User: The target is the sensory/regulatory protein RpfC from Planctomycetaceae: MNLAKESMSDASPQLLVADDDCAFRETVLEFLEPHFQTIAVDCAEHAIEVVSTTSIDVVLFDMHMHVMTGLDAIRWLREHQSRLPCILMTSDLSQELEAEAYGLETFSVLRKPPRAQHLIDTIHCALEL

The starting antibody Fv is: VH: QITLKESGPTLVKPTQTLTLTCTFSGFSLSTSKIDVSWIRQPPGKALEWLASIYFDNEKDNNPSLKSRLTVTKDTSKNQVVLTMTNMDPVDTATYYCAREEQIEVMGYALAVWGQGTLVTVSS VL: DIQMTQSPSSLSTSVGDRVTITCRASQGIFSFLAWYQQKPGKAPKLLIYAASKLHSGVASRFSGSGSGTDFTFTISSLQPEDVATYFCQQDFSVPLTFGQGTKLEIK

The two are predicted to dock like this:
């Protein structure tokens, strides 16, 4: 069980980060928090719980989470009629994965780790939808 | 030990196309998640990043050089190739390939460099 | 594009002296900064990454500090083999950009 952390006031967009790598979560929060109100969780199941109980504007999913992958989480959201903008990150990016993710209305699929400015820009673009 | 070596012409005439090859030893491009960057250095001047090709074949090019640059990967030959069109005397520089390594969960650095190859563009 | 500005452009000091070189980014880059050493006729060598972390095999007299826009590179006690040009590079955003370099010489 991982703890969701509300980091800022409710005036800023709410970003959810789901990644089972503690070091990655900590690093990402340091440069994303000046731009977004950020909640971080370590599994897809907790991410779904947070989305269901908290107003979230965009989700950043790592692909490699167990038991449910980031793509599994996006699929679950679409099956439950959510159009929430989702960004998928993976170290195993392929054309086949991209096609599957975009078929589920994923906003963007990023190589992990992305460049920091590119991640910030991608999240801004997703919020403009 | 991982090494990189640049090869290609050392003299190019203005308007010609430069093709440089970076050959890798000590690992395989077909089985390794390796990011490669091209950097140049005009004599006595600052380094300039040209382009990167990532393990997933995505690419970034320096926008100041726009469509002049093409970077491709040949995994069967363990090589990365830079093509630069419409060469001009101002493009005279030492050209390096370098392996960009993830050195933190988010950070990268140019940890392994080739020896460099001087390319002179002369009319 | 993120401009990296180094100071000084050249420096001449004595063996054993403390050397300080600064690098300023035109916008905040957090700690996404590396320092390189380049000896004449040679390829650059990575010394410091993530603003302050020493790359494997690099002597402990080299150090880096800073975050945001202002960064400092230090050689605690200059050695004869440290004669080189030193430069910073940001990896926060493409295009990747380098400082213009600081040429270090011994008096």

How does it sit?

Reply: With each chain numbered sequentially, heavy-chain Val105 and Met106 cover a largely hydrophobic patch around target Phe24 and Phe31. Heavy-chain Asp56 and Glu100 pair with target Arg111 and Arg115, respectively, while light-chain Phe92 lies against the target helix carrying Gln117. All structures and binding changes here are computed, not measured.

User: What does the first trial do, changing light-chain glutamine 27 and serine 93 to histidine?

Reply: It is predicted to destabilize the complex greatly. Ser93 originally rests against target Gln117, which light-chain Gln27 only grazes. No reliable pose emerges to explain the loss. The parent, meaning the best design so far, stays unchanged.

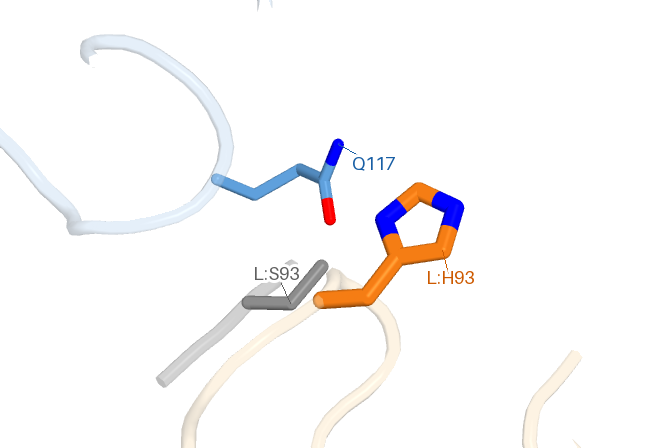
Light-chain serine 93 to histidine beside target Gln117, with the old side chain gray, the new orange and the target blue. In every panel, a dashed line is a polar contact in that particular model; the text goes by what most predictions agree on, which may be fewer bonds.

User: And heavy-chain phenylalanine 55 and aspartate 56 to tyrosine, valine 105 to tryptophan, and light-chain phenylalanine 92 to methionine?

Reply: The modelled interaction gets weaker. Tyr56 cannot keep the salt bridge to target Arg111, and Met92 loses target Ile120. These losses may outweigh new contacts, including Trp105 reaching target Lys112.

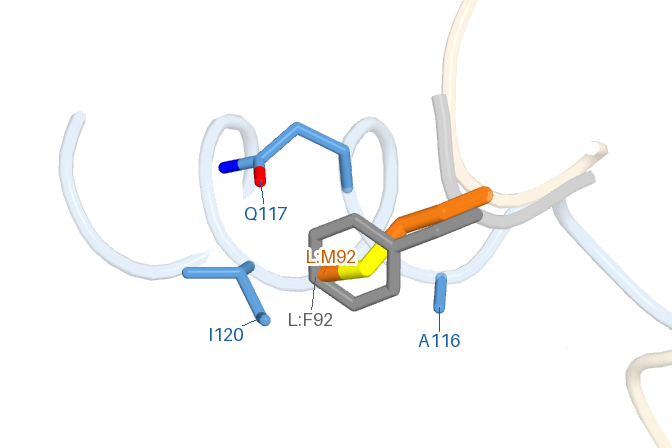
Light-chain phenylalanine 92 to methionine, with target Ala116, Gln117 and Ile120.

User: Heavy-chain methionine 106 to glycine and tyrosine 108 to phenylalanine?

Reply: This pair is predicted to be harmful. Glycine gives up methionine's packing against target Phe24, Phe31, Pro114 and Ala116, probably leaving a hydrophobic gap. Phe108 also loses a hydrogen bond to the target's Pro113 backbone.

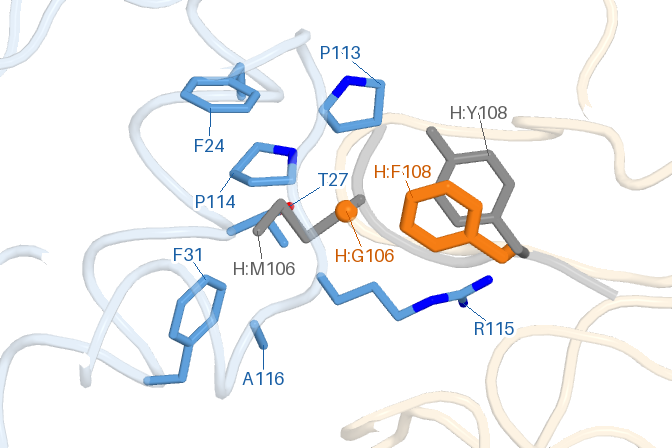
Heavy-chain methionine 106 to glycine and tyrosine 108 to phenylalanine, with target Phe24, Phe31 and Pro113.

User: Heavy-chain phenylalanine 55 to tyrosine and aspartate 56 to histidine?

Reply: These replacements are predicted to stabilize the complex, and both enter the parent. Tyr55 adds hydrogen bonds to the target backbone at Ser91 and Leu93. His56 touches target Arg111 without a salt bridge, but heavy-chain Asp35 now supplies one, perhaps compensating.

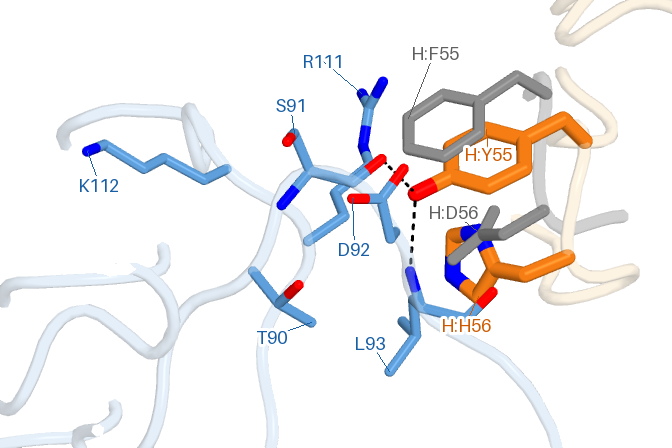
Heavy-chain phenylalanine 55 to tyrosine and aspartate 56 to histidine, with target Ser91, Leu93 and Arg111.

User: What about heavy-chain methionine 106 and tyrosine 108 both to phenylalanine?

Reply: They are predicted to destabilize the complex. Phe106 covers much the same patch as methionine, while Phe108 loses hydrogen bonds to target Arg111 and Pro113. Either the rigid ring at 106 or the missing hydroxyl could be responsible.

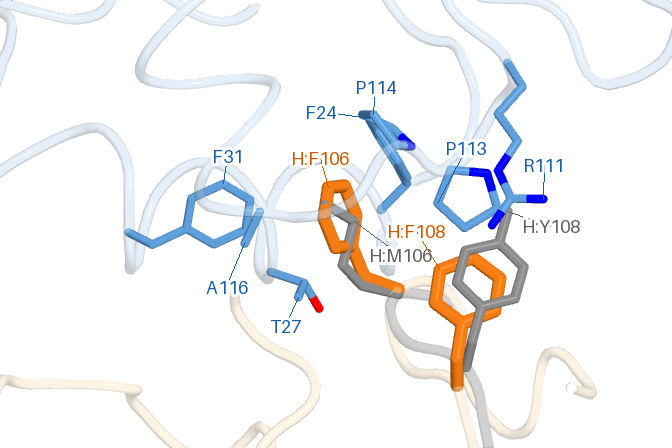
Heavy-chain methionine 106 and tyrosine 108 to phenylalanine, with target Phe31, Arg111 and Pro113.

User: Heavy-chain tyrosine 55 to isoleucine, with light-chain leucine 96 to aspartate?

Reply: The modelled interaction weakens. Asp96 replaces packing with a salt bridge to target Arg115, but Ile55 loses the hydrogen bonds to target Ser91 and Leu93, which may cost more.

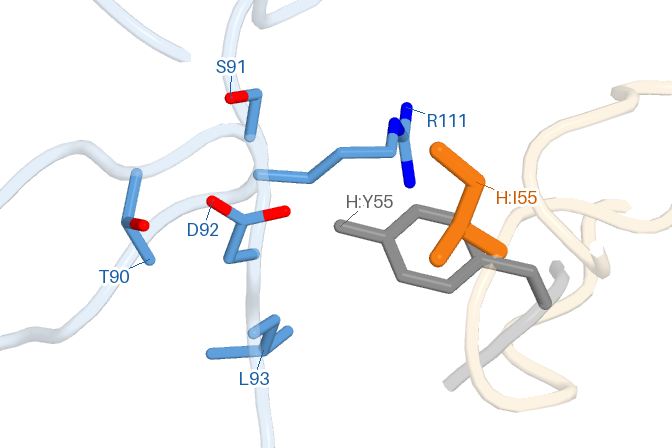
Heavy-chain tyrosine 55 to isoleucine, with target Ser91 and Leu93.

User: Heavy-chain tyrosine 55 to methionine and tyrosine 108 to threonine, plus light-chain phenylalanine 30 to isoleucine and serine 93 to arginine?

Reply: This trial is predicted to be very harmful. It removes rings that meet target Leu93, Pro113 and Phe31, though without a dependable pose the cause remains uncertain.

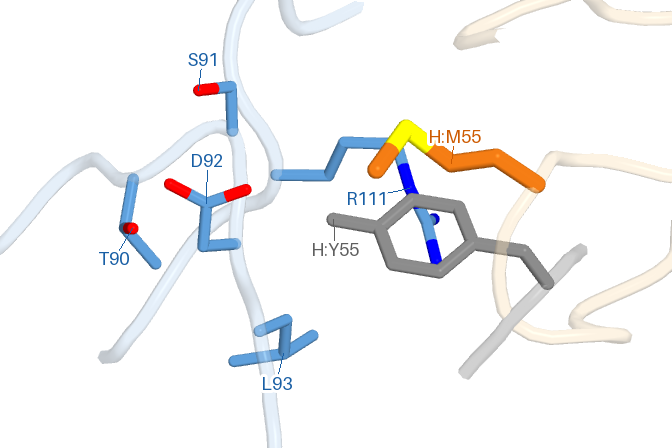
Heavy-chain tyrosine 55 to methionine, with target Ser91 and Leu93.

User: Heavy-chain glutamate 58 to glycine and light-chain phenylalanine 92 to proline?

Reply: The modelled interaction gets much weaker. Glycine removes a possible repulsion from target Glu98. Proline keeps the backbone hydrogen bond to target Gln117 but loses the ring's packing there and on target Ala116, plausibly the larger effect.

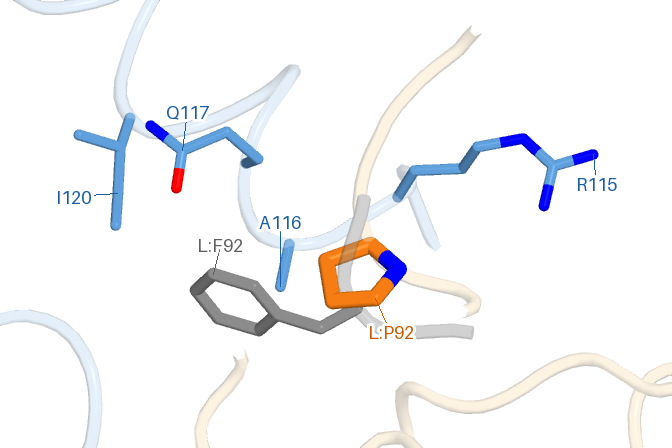
Light-chain phenylalanine 92 to proline, with target Ala116 and Gln117.

User: How about heavy-chain tyrosine 54 to aspartate and tyrosine 108 to tryptophan?

Reply: Together they are predicted to be harmful. Asp54 trades packing on target Arg111 for a salt bridge, while Trp108 loses the hydrogen bond to that arginine. The added charge may not repay the lost aromatic contact.

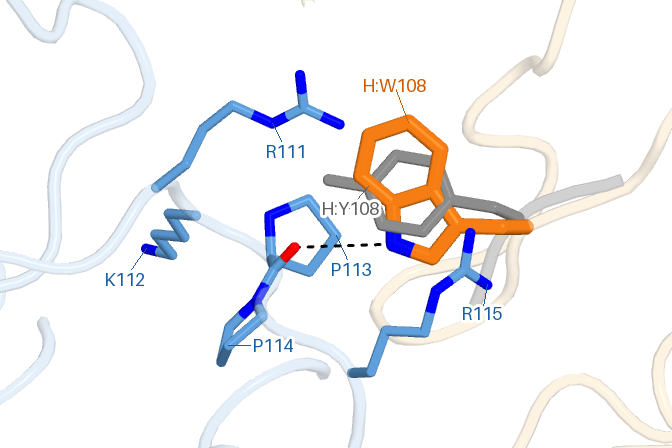
Heavy-chain tyrosine 108 to tryptophan, with target Arg111, Pro113 and Arg115.

User: Heavy-chain histidine 56 to aspartate and light-chain serine 31 to lysine?

Reply: The modelled interaction gets stronger, and this becomes the parent. Restored Asp56 regains its salt bridge to target Arg111 as heavy-chain Asp35 loses its own. Neither serine nor lysine at 31 makes a lasting target contact, so aspartate seems the likelier contributor.

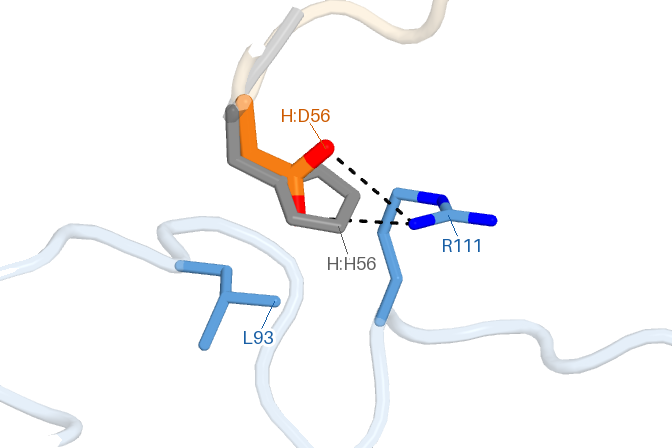
Heavy-chain histidine 56 to aspartate, with target Leu93 and Arg111.

User: Heavy-chain glutamate 100 to methionine, with light-chain phenylalanine 30 to valine, phenylalanine 92 to glutamine and leucine 96 to glutamate?

Reply: These are predicted to destabilize the complex severely. Met100 loses the salt bridge to target Arg115, although Glu96 forms another. Gln92 gives up packing on target Ala116, Gln117 and Ile120, again suggesting that this helix prefers a ring.

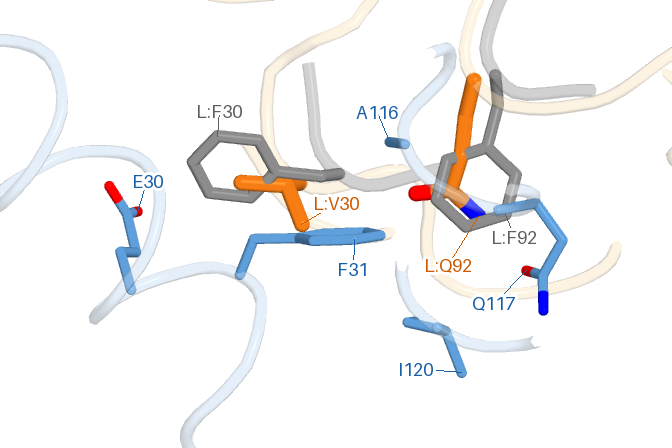
Light-chain phenylalanine 92 to glutamine and phenylalanine 30 to valine, with target Phe31, Ala116 and Ile120.

User: Heavy-chain glutamine 102 to alanine and tyrosine 108 to phenylalanine, with light-chain phenylalanine 30 to tyrosine and aspartate 91 to serine?

Reply: The combination is predicted to be helpful, and all four join the parent. Tyr30 keeps its packing and adds a hydrogen bond to target Glu30. Phe108 loses a hydrogen bond but spreads across target Pro113, Pro114 and Arg115. Contacts at 102 and 91 hardly change. No replacement can be credited alone, particularly as Phe108 also appears in losing trials.

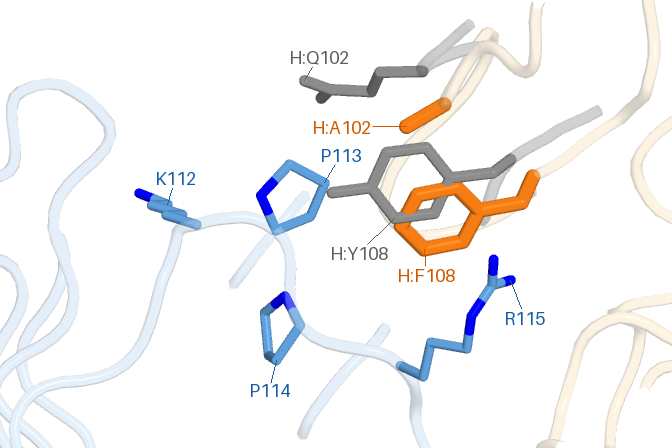
Heavy-chain tyrosine 108 to phenylalanine and glutamine 102 to alanine, with target Pro113, Pro114 and Arg115.

User: Heavy-chain aspartate 56 to histidine and methionine 106 to glutamate?

Reply: The modelled interaction becomes far weaker. His56 forfeits its salt bridge to target Arg111. Glu106 leaves the hydrophobic patch and sits near target Glu30, where like charges probably repel.

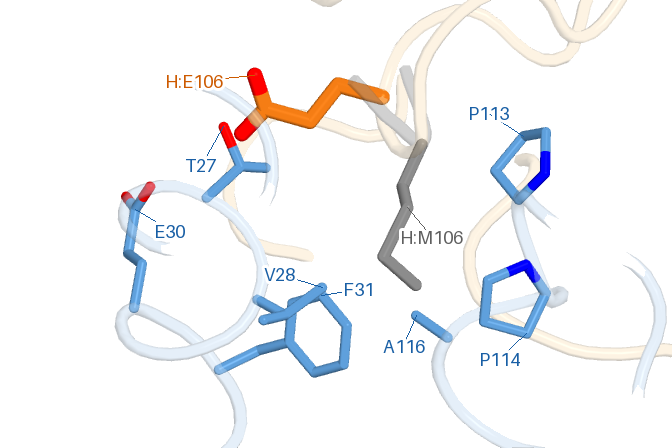
Heavy-chain methionine 106 to glutamate, with target Thr27, Glu30 and Phe31.

User: And heavy-chain isoleucine 103 to leucine with methionine 106 to glutamate?

Reply: This is predicted to be harmful. Position 103 has no stable target contact either way, so suspicion falls on Glu106, which again abandons target Phe24 and Phe31 and approaches target Glu30.

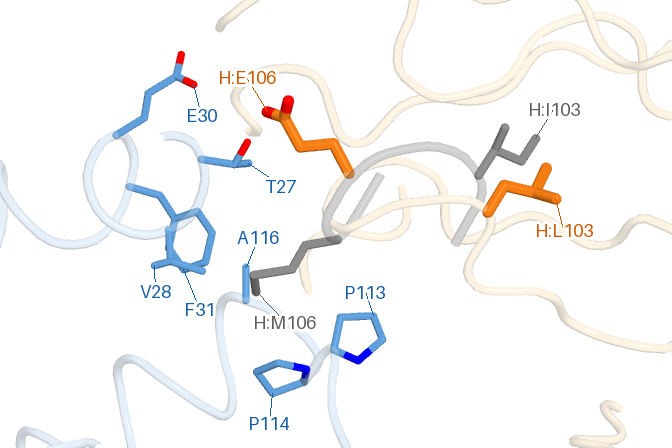
Heavy-chain methionine 106 to glutamate and isoleucine 103 to leucine, with target Glu30 and Phe31.

User: Heavy-chain tyrosine 54 to glutamate, tyrosine 55 to glutamine, glutamate 58 to arginine and valine 105 to phenylalanine?

Reply: They are predicted to destabilize the complex greatly. Glu54 pairs with target Arg111 and Arg115, and Phe105 reaches more hydrophobic surface. However, the pose shifts, and heavy-chain positions 56 and 58 lose their salt bridges to target Arg111. The new contacts may come at the expense of overall fit.

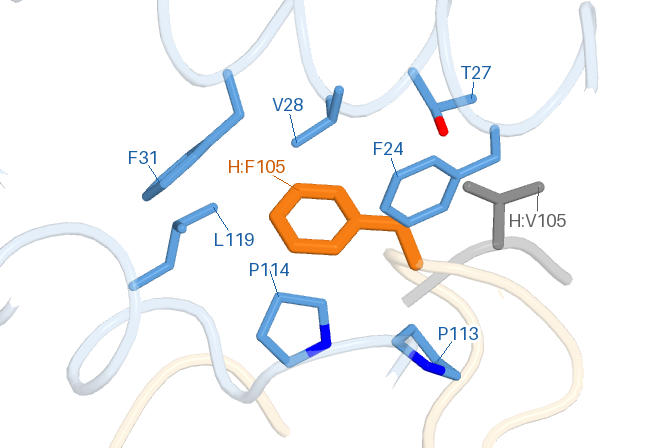
Heavy-chain valine 105 to phenylalanine, with target Phe24, Val28 and Phe31.

User: Which design comes out best?

Reply: It carries heavy-chain Tyr55, Ala102 and Phe108 with light-chain Tyr30, Lys31 and Ser91. Its predicted interaction is far stronger than the starting design's, with a confidently modelled interface: VH: QITLKESGPTLVKPTQTLTLTCTFSGFSLSTSKIDVSWIRQPPGKALEWLASIYYDNEKDNNPSLKSRLTVTKDTSKNQVVLTMTNMDPVDTATYYCAREEAIEVMGFALAVWGQGTLVTVSS VL: DIQMTQSPSSLSTSVGDRVTITCRASQGIYKFLAWYQQKPGKAPKLLIYAASKLHSGVASRFSGSGSGTDFTFTISSLQPEDVATYFCQQSFSVPLTFGQGTKLEIK

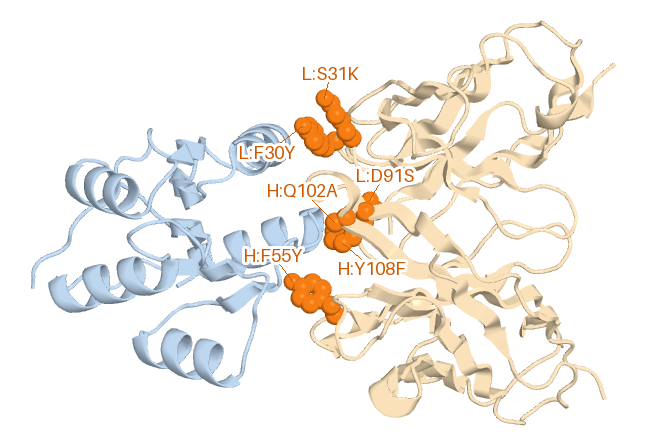
The whole final complex, with the target pale blue, the binder pale orange and side chains that differ from the start as orange spheres.

User: What does this target want from a binder?

Reply: The predictions favor acidic side chains at heavy-chain 56 and 58 for target Arg111, and at heavy-chain 100 for target Arg115. They favor tyrosines at heavy-chain 54 and 55 along the target's loops, and at light-chain 30 beside target Glu30. The nonpolar surfaces suit flexible methionine at heavy-chain 106 and phenylalanine at light-chain 92, with phenylalanine or tyrosine at heavy-chain 108 over target Pro113.

Because the replacements come in groups, these preferences are inferences. The predictions argue against glycine or negative charge at heavy-chain 106, removing the rings at heavy-chain 55 or light-chain 92, and sacrificing established packing for an extra salt bridge.